# A minibinder on the helices and strand of a UPF0251 protein

Let's begin with a tyrosine, the one aromatic ring in a site made up largely of aliphatic and charged side chains. It belongs to our target, the bacterial UPF0251 protein SAMN05216234_1488. Every structure and binding effect here was predicted by computer, and none should be taken as an experimental finding.

The target sequence: MRRRGRRNRARNIEFEPETLCFKPCGRRGCLLDRVVLRYDEIESLRLADYEGLYQEEAAQRMNISRSTFSRIVTEARKKVTDAILNGKILMIKEVDDDSSSSNK

The starting minibinder, 65 residues long: EEEESSSSSRDELIAKILKKAAKLILRKILRALGIAKDYKIYVTVEAEREGGGFEYFISYSIEKQ

Structure prediction before any mutation:
């Protein structure tokens, strides 16, 4: 497994911004961990926390069940909390979930 | 019209969303500690374009009144 001892064996550049980002001190940019928020997670925060809708109405706006909305917004809030308490950078990216449950 | 219509109003909206969510989370924490009335919460969100998207950093300060 460790025949080379380098990181170019499985994934070439999955966290390229973190791998290539080398900035001196003064800002906490490239030295910080990152947390990724999905577009649906941001939308859930917009509806529930920014617009102030309760979950039933917010779920209707997203065309999903209330329980699904609750799960999304809970995960979104957990990620924001993690960033606040642990000093992480939030990335907003469209993340493909190839390995999602795949119930077609 | 709350902000200059800069190059990306979407990233400005996202920053506002994150700012509001962060304030609510921090206020919940202060309420659980019984000191929410004694403190004012300030949140700033910095946005920077990096690679394939934007990066956001949430800074906060909590000031006793």

That tyrosine is Tyr50. In the starting model, the binder's helix lay against it and continued past the target's Val80, Thr81 and Ile84, while the binder's second strand paired with the target strand at Leu90 and Ile92. A script chose the mutations, and each mutant was compared with the best design up to then, which I'll call the baseline.

## 1. E2N/Y56F

Introduced into the binder, E2N/Y56F gave a predicted affinity that was severely compromised. Loop position 2 had no steady contact either way. On the second strand, Tyr56 had hydrogen-bonded through its backbone to the target's Leu90. The pose shifted, and Phe56 paired with the target's Lys23 and Cys25 instead. We can't tell which mutation caused that move.

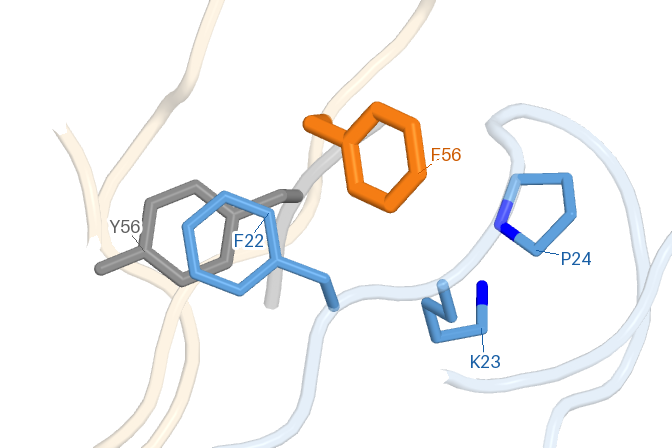
Y56F near target Phe22, Lys23 and Pro24, with the old binder overlaid on the new pose; old side chains are gray, new ones orange and target residues blue. Each close-up shows one of several predicted models, with close polar atoms joined by dashes; the text counts only contacts that most of the models share.

## 2. Y60F

What Y60F produced was weaker predicted binding. The ring, on the second strand, still rested on the target's Ile84 without its hydroxyl, but the binder's Phe54 lost its backbone hydrogen bond to target Ile92. The local contacts don't explain that distant loss.

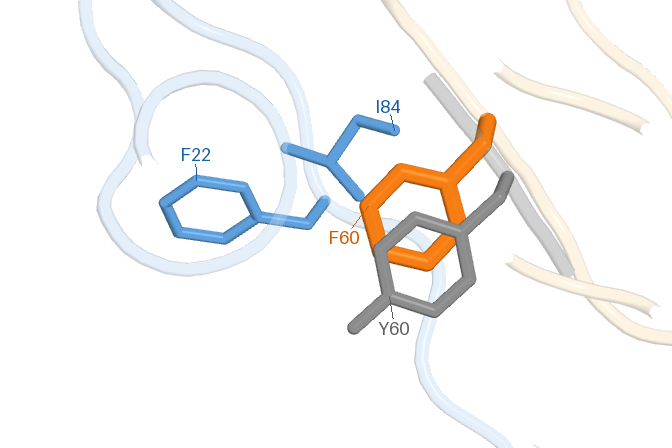
Y60F with target Phe22 and Ile84.

## 3. E2F/A22L/E50A

The verdict on E2F/A22L/E50A was sharply reduced predicted binding, with no reliable pose. Only Ala22, in the binder's helix, had held a steady contact, against target Ile84. Leucine may have been too bulky there, though three simultaneous mutations leave the cause open.

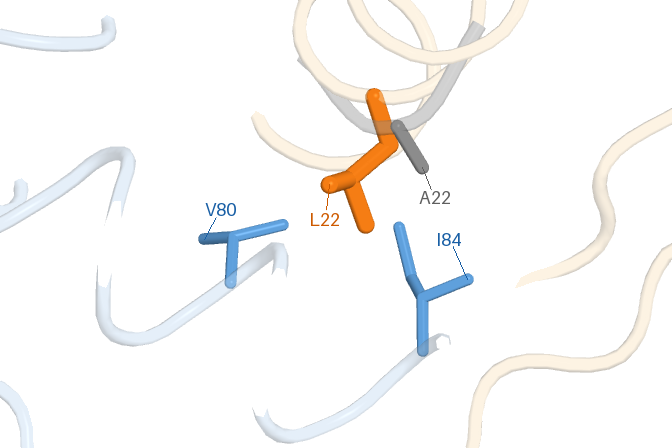
A22L overlaid on the earlier pose, beside target Val80 and Ile84.

## 4. I17W/L18I

With I17W/L18I, the modelled affinity was badly compromised, and the binder could not be placed with confidence. In its helix, Ile17 had nestled among the target's Leu45, Arg46 and Tyr50, and Leu18 had touched Leu90. I suspect tryptophan overfilled the first of those spaces, but it wasn't tested alone.

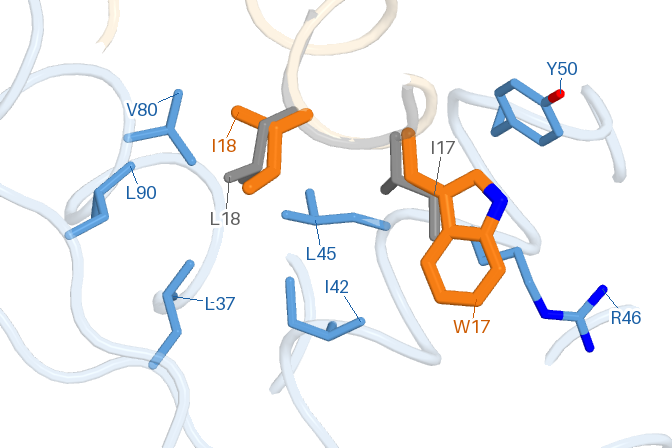
I17W/L18I overlaid on the earlier pose, among target Leu45, Arg46, Tyr50 and Leu90.

## 5. K16F

K16F produced much weaker computed binding. The binder's helical Lys16 had lain against target Tyr50, which phenylalanine only grazed. Binder Lys20 gained a hydrogen bond to the Tyr50 backbone, while Phe54 lost its bond to target Ile92. A long, flexible chain probably follows that ring better than a rigid aromatic can.

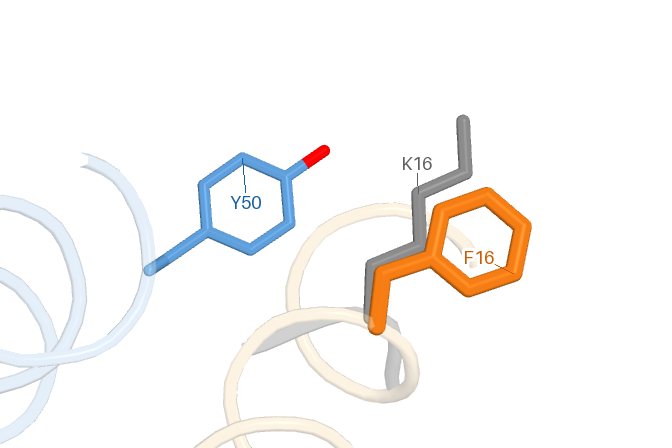
K16F beside target Tyr50, with the old binder overlaid on the new pose.

## 6. I17R

For I17R, the verdict was greatly reduced predicted binding, and no dependable pose emerged. This time the helix position changed alone. A compact hydrocarbon gave way to a long, positive side chain right beside the target's Arg46, so poor fit and charge repulsion are both plausible.

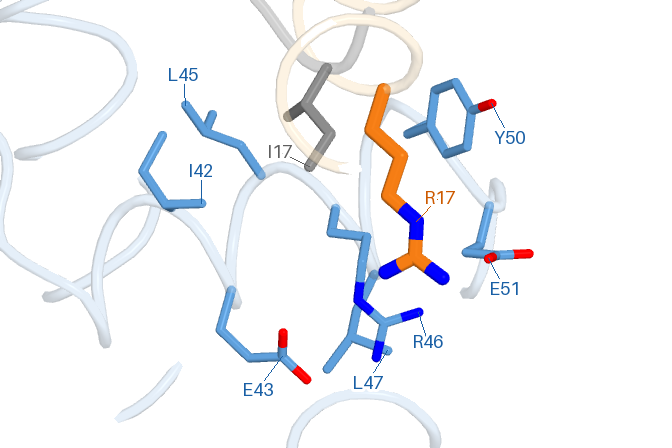
I17R overlaid on the earlier pose, near target Leu45, Arg46 and Tyr50.

## 7. I25L

Introducing I25L left the predicted affinity heavily compromised. The binder's Ile25 had reached from the helix to target Val80 and Thr81; leucine kept only Thr81, and binder Leu13 came off target Tyr50. These side chains are isomers, so the likely issue was shape: isoleucine branches at the beta carbon, leucine one atom farther out.

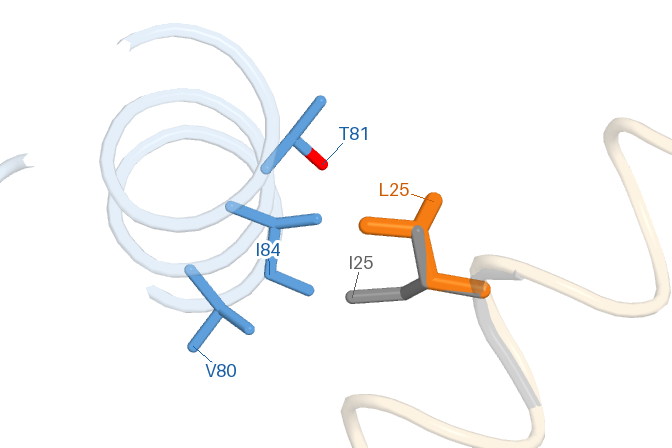
I25L with target Val80, Thr81 and Ile84, the old binder overlaid on the new pose.

## 8. I14V/E55K

What came of I14V/E55K was weaker modelled binding. In the helix, the shorter Val14 kept target Ile92 but lost Ile42. On the strand, Lys55 lost target Met91 and traded a salt bridge with Arg34 for a like-charge encounter. The binder's Glu50 took over that bridge, evidently without making up the difference. Either mutation could have been responsible.

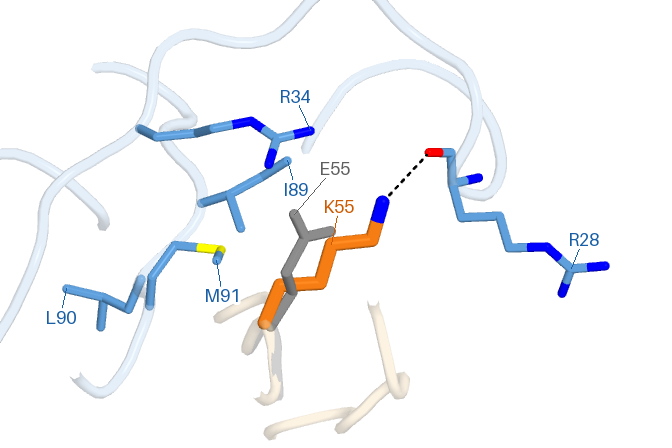
E55K near target Arg34, Ile89 and Met91, with the old binder overlaid on the new pose.

## 9. I17M/E46P/E55V

The predicted verdict on I17M/E46P/E55V was drastically reduced binding, without a trustworthy pose. Methionine replaced the branched side chain facing target Leu45, and valine removed the charge that had paired with Arg34. Position 46 had hardly met the target, but proline lacks a backbone NH and may have disrupted the binder's first strand.

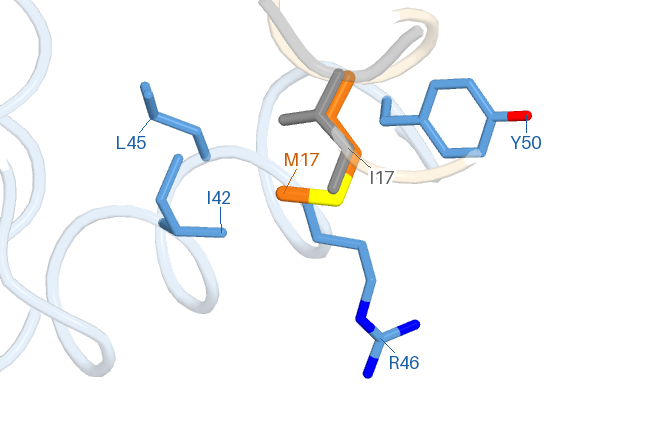
I17M overlaid on the earlier pose, among target Ile42, Leu45, Arg46 and Tyr50.

## 10. G53A/S61R

Introduced together, G53A/S61R gave an improved predicted affinity. Both sit on the second strand. Gly53 had only brushed target Ile92, whereas alanine's methyl group settled on Met91 and may also have stiffened the strand. Position 61 made no steady contact before or after, though we can't exclude a contribution. Both mutations entered the baseline.

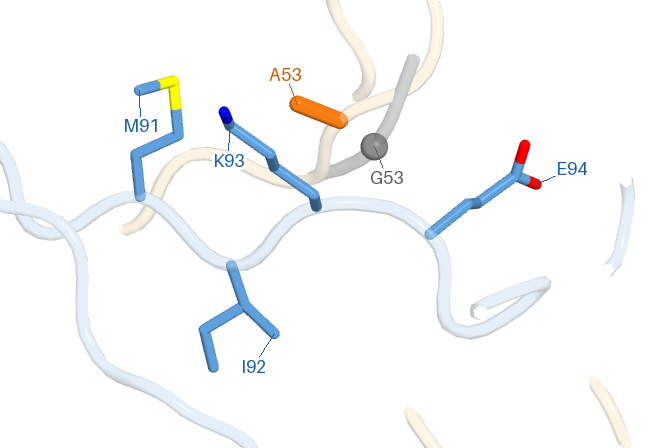
G53A beside target Met91 and Ile92, with the old binder overlaid on the new pose.

## 11. A22I/L24K/S59Y

A22I/L24K/S59Y produced far weaker predicted binding. In the helix, Ile22 still met target Ile84, and Lys24 added a hydrogen bond to the backbone of Asp49. Tyr59, on the strand, found no steady partner. But the pose shifted and binder Leu13 left target Tyr50, perhaps because extra bulk at 22 displaced the helix.

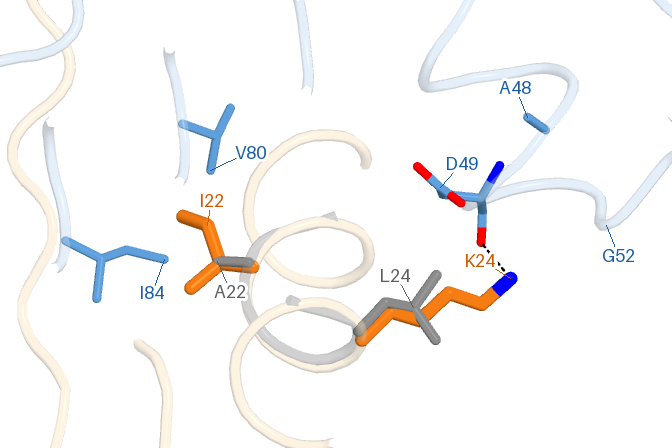
L24K and A22I near target Asp49, Val80 and Ile84, with the old binder overlaid on the new pose.

## 12. R49H/E55A/S59A

The verdict on R49H/E55A/S59A was reduced computed binding. Two salt bridges vanished from the binder's strands: Arg49 to target Glu94, and Glu55 to target Arg34. Ala55 scarcely reached target Ile89, and position 59 remained without a steady contact. Lost charge pairing, lost packing or both could account for the decline.

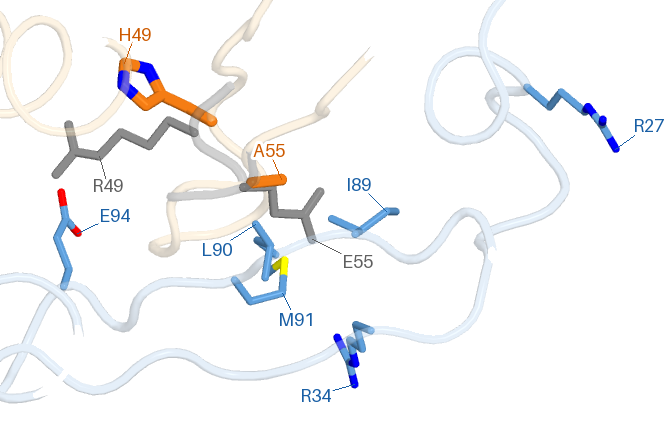
E55A and R49H with target Arg34, Ile89, Met91 and Glu94.

## 13. F54V

Introduced alone, F54V improved the predicted affinity. Valine kept the backbone hydrogen bond to target Ile92, though in this model it gave up the ring's contact with Glu94. Elsewhere, binder Ile25 gained target Ile84, and Tyr56 packed against Leu90. Valine favors strands, so it may have helped the pairing settle. F54V joined the baseline.

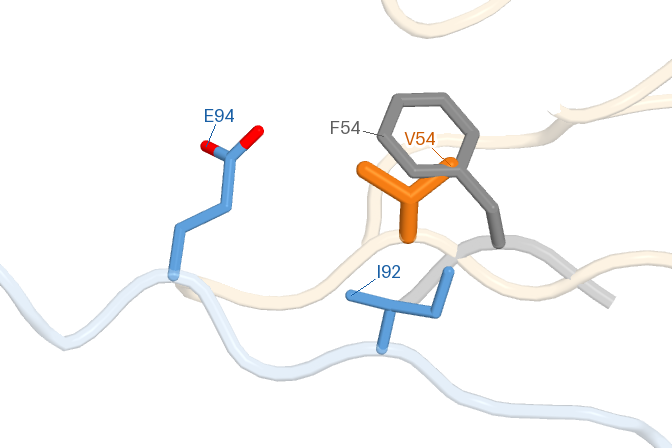
F54V with target Ile92 and Glu94.

## 14. A22V/L26Y

What A22V/L26Y produced was much weaker modelled binding, and no credible pose. Both helix positions had pressed against the target's Ile84, and both grew. Every enlargement of Ala22 so far had accompanied a large loss, which suggests tight space, although none was made alone.

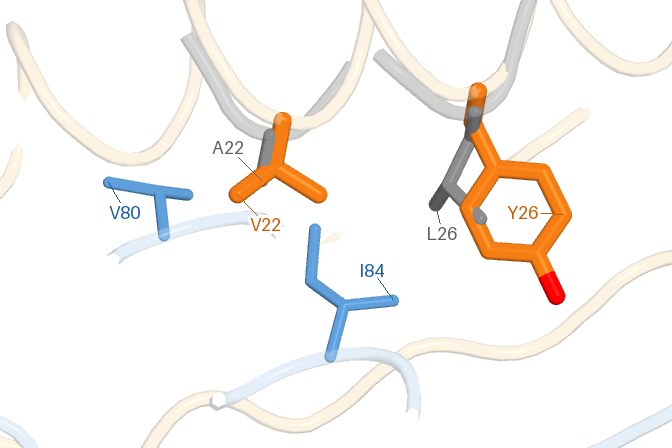
A22V/L26Y overlaid on the earlier pose, beside target Val80 and Ile84.

## 15. I17L/I62M

On I17L/I62M, the verdict was steeply reduced predicted binding. Leu17 kept target Arg46 and Tyr50 but lost Leu45. Farther along the second strand, Met62 lost the packing and backbone hydrogen bond that isoleucine had made with target Leu20. Both mutations removed a beta branch, and either may have loosened the fit.

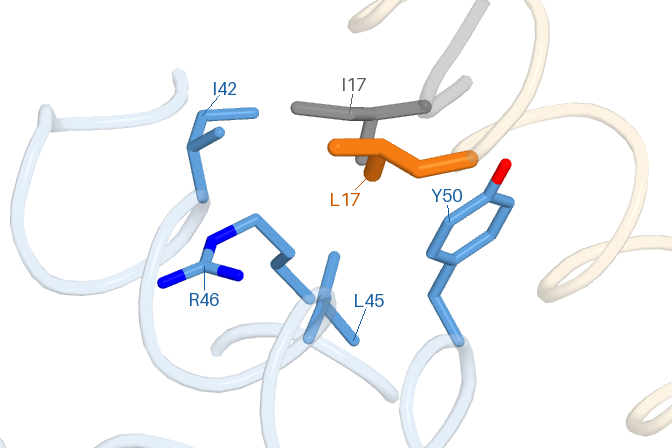
I17L among target Ile42, Leu45, Arg46 and Tyr50.

## 16. E1Q/E55L/Y56F

With E1Q/E55L/Y56F in the binder, the predicted affinity was improved. Position 1 had no steady contact either way. In the baseline, Glu55 no longer bridged to target Arg34 and simply lay on Ile89; leucine covered both Ile89 and Met91, a plausible source of the gain. Phe56 held its backbone bond to target Leu90 and its packing on Ile92, so phenylalanine here did not inevitably shift the pose. All three were carried forward.

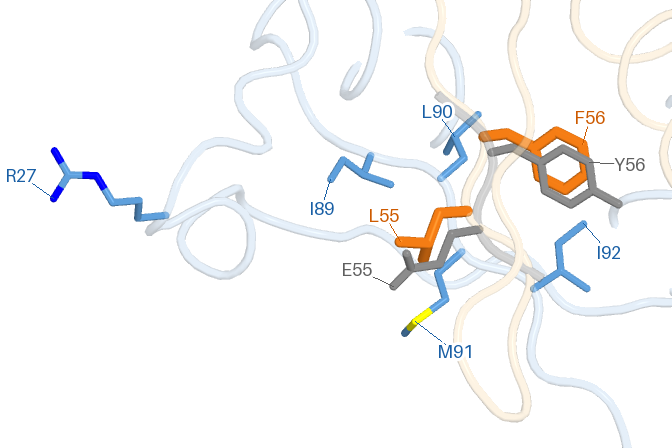
E55L/Y56F along target Ile89, Leu90, Met91 and Ile92.

## 17. L18I/K20R

L18I/K20R produced essentially unaltered computed binding. From the helix, Ile18 still touched target Leu90, and Arg20 lay on Tyr50 as lysine had. That tolerance points to tryptophan as the likelier problem in mutant 4. The baseline stayed as it was.

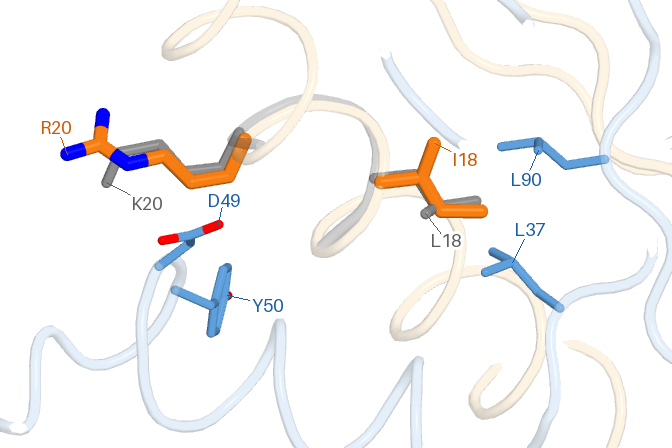
L18I/K20R near target Tyr50 and Leu90, with the old binder overlaid on the new pose.

## 18. A21S

The verdict on A21S was practically unchanged predicted binding. The binder's helical Ala21 had touched target Leu45, while serine hydrogen-bonded to Asp49 instead. A small hydrophobic contact was apparently exchanged for a polar one of similar worth, and the mutation was not kept.

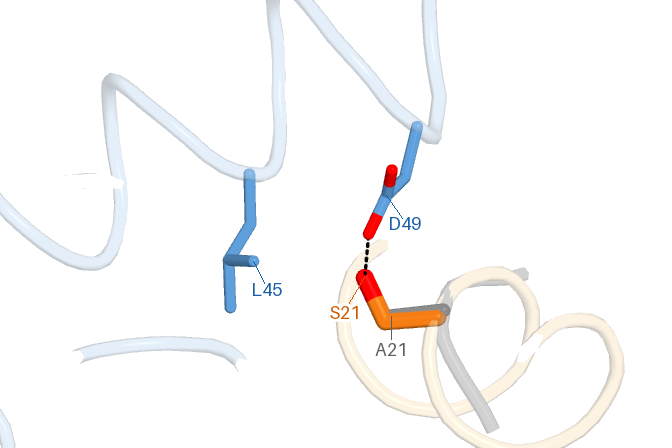
A21S with target Leu45 and Asp49.

## 19. K16R/K20R/I25T

Introduced into the helix, K16R/K20R/I25T gave a predicted affinity that was roughly conserved. Both arginines lay on target Tyr50, and Arg16 added a hydrogen bond to it. Thr25 lost target Val80 but held Thr81 and Ile84. Unlike leucine, threonine retains the beta branch, which may explain the tolerance, though the arginines could have masked a cost. The baseline stood.

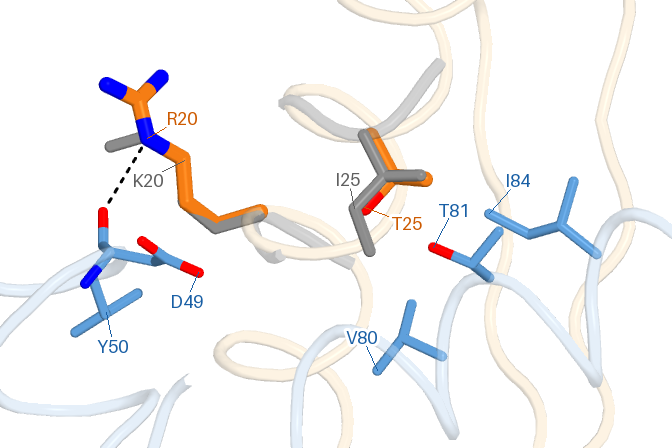
I25T and K20R near target Tyr50, Thr81 and Ile84, with the old binder overlaid on the new pose.

## What this target asks of a binder

The best design was mutant 16, which carried E1Q/G53A/F54V/E55L/Y56F/S61R relative to the start. It was predicted to bind far better than the starting design, with a confidently modelled interface.

The final sequence: QEEESSSSSRDELIAKILKKAAKLILRKILRALGIAKDYKIYVTVEAEREGGAVLFFISYRIEKQ

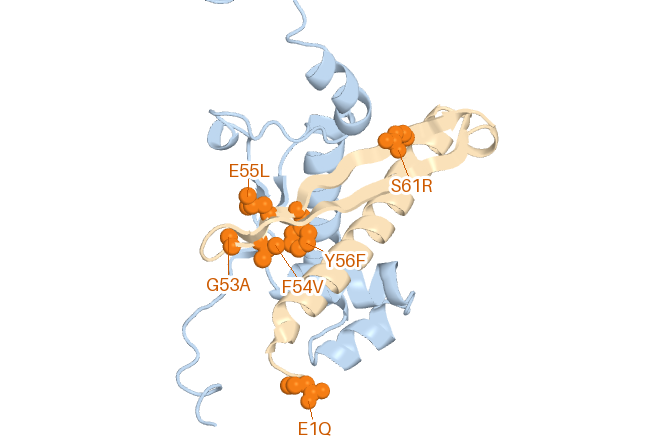
The final complex, with the target pale blue, the binder pale orange and side chains that differ from the start as orange spheres.

So what should we take home? The predictions favored a closely fitted helix beside a paired strand. In the helix, they favored isoleucine at 17, against target Leu45, Arg46 and Tyr50, and long, flexible lysine or arginine at 16 and 20, along Tyr50. Around target Thr81 and Ile84, they favored a small alanine at 22 and a beta-branched residue at 25. Ile14 and Leu18 supplied hydrophobic contact with target Ile92 and Leu90, respectively.

The second strand carried most of the accepted mutations. Here the models favored backbone hydrogen bonds from 54 and 56 to target Ile92 and Leu90, with valine at 54 and an aromatic at 56. Alanine at 53 and leucine at 55 covered target Met91, though neither was tested alone. Tyr60 was preferred against target Ile84, and the binder's Arg49 paired with target Glu94.

The clearest things to avoid, each predicted to be costly on its own, were phenylalanine at 16 or 60, arginine at 17 and leucine at 25. On the evidence of combined mutations, I would also be wary of other replacements for Ile17, added bulk at 22, and lysine or alanine at 55.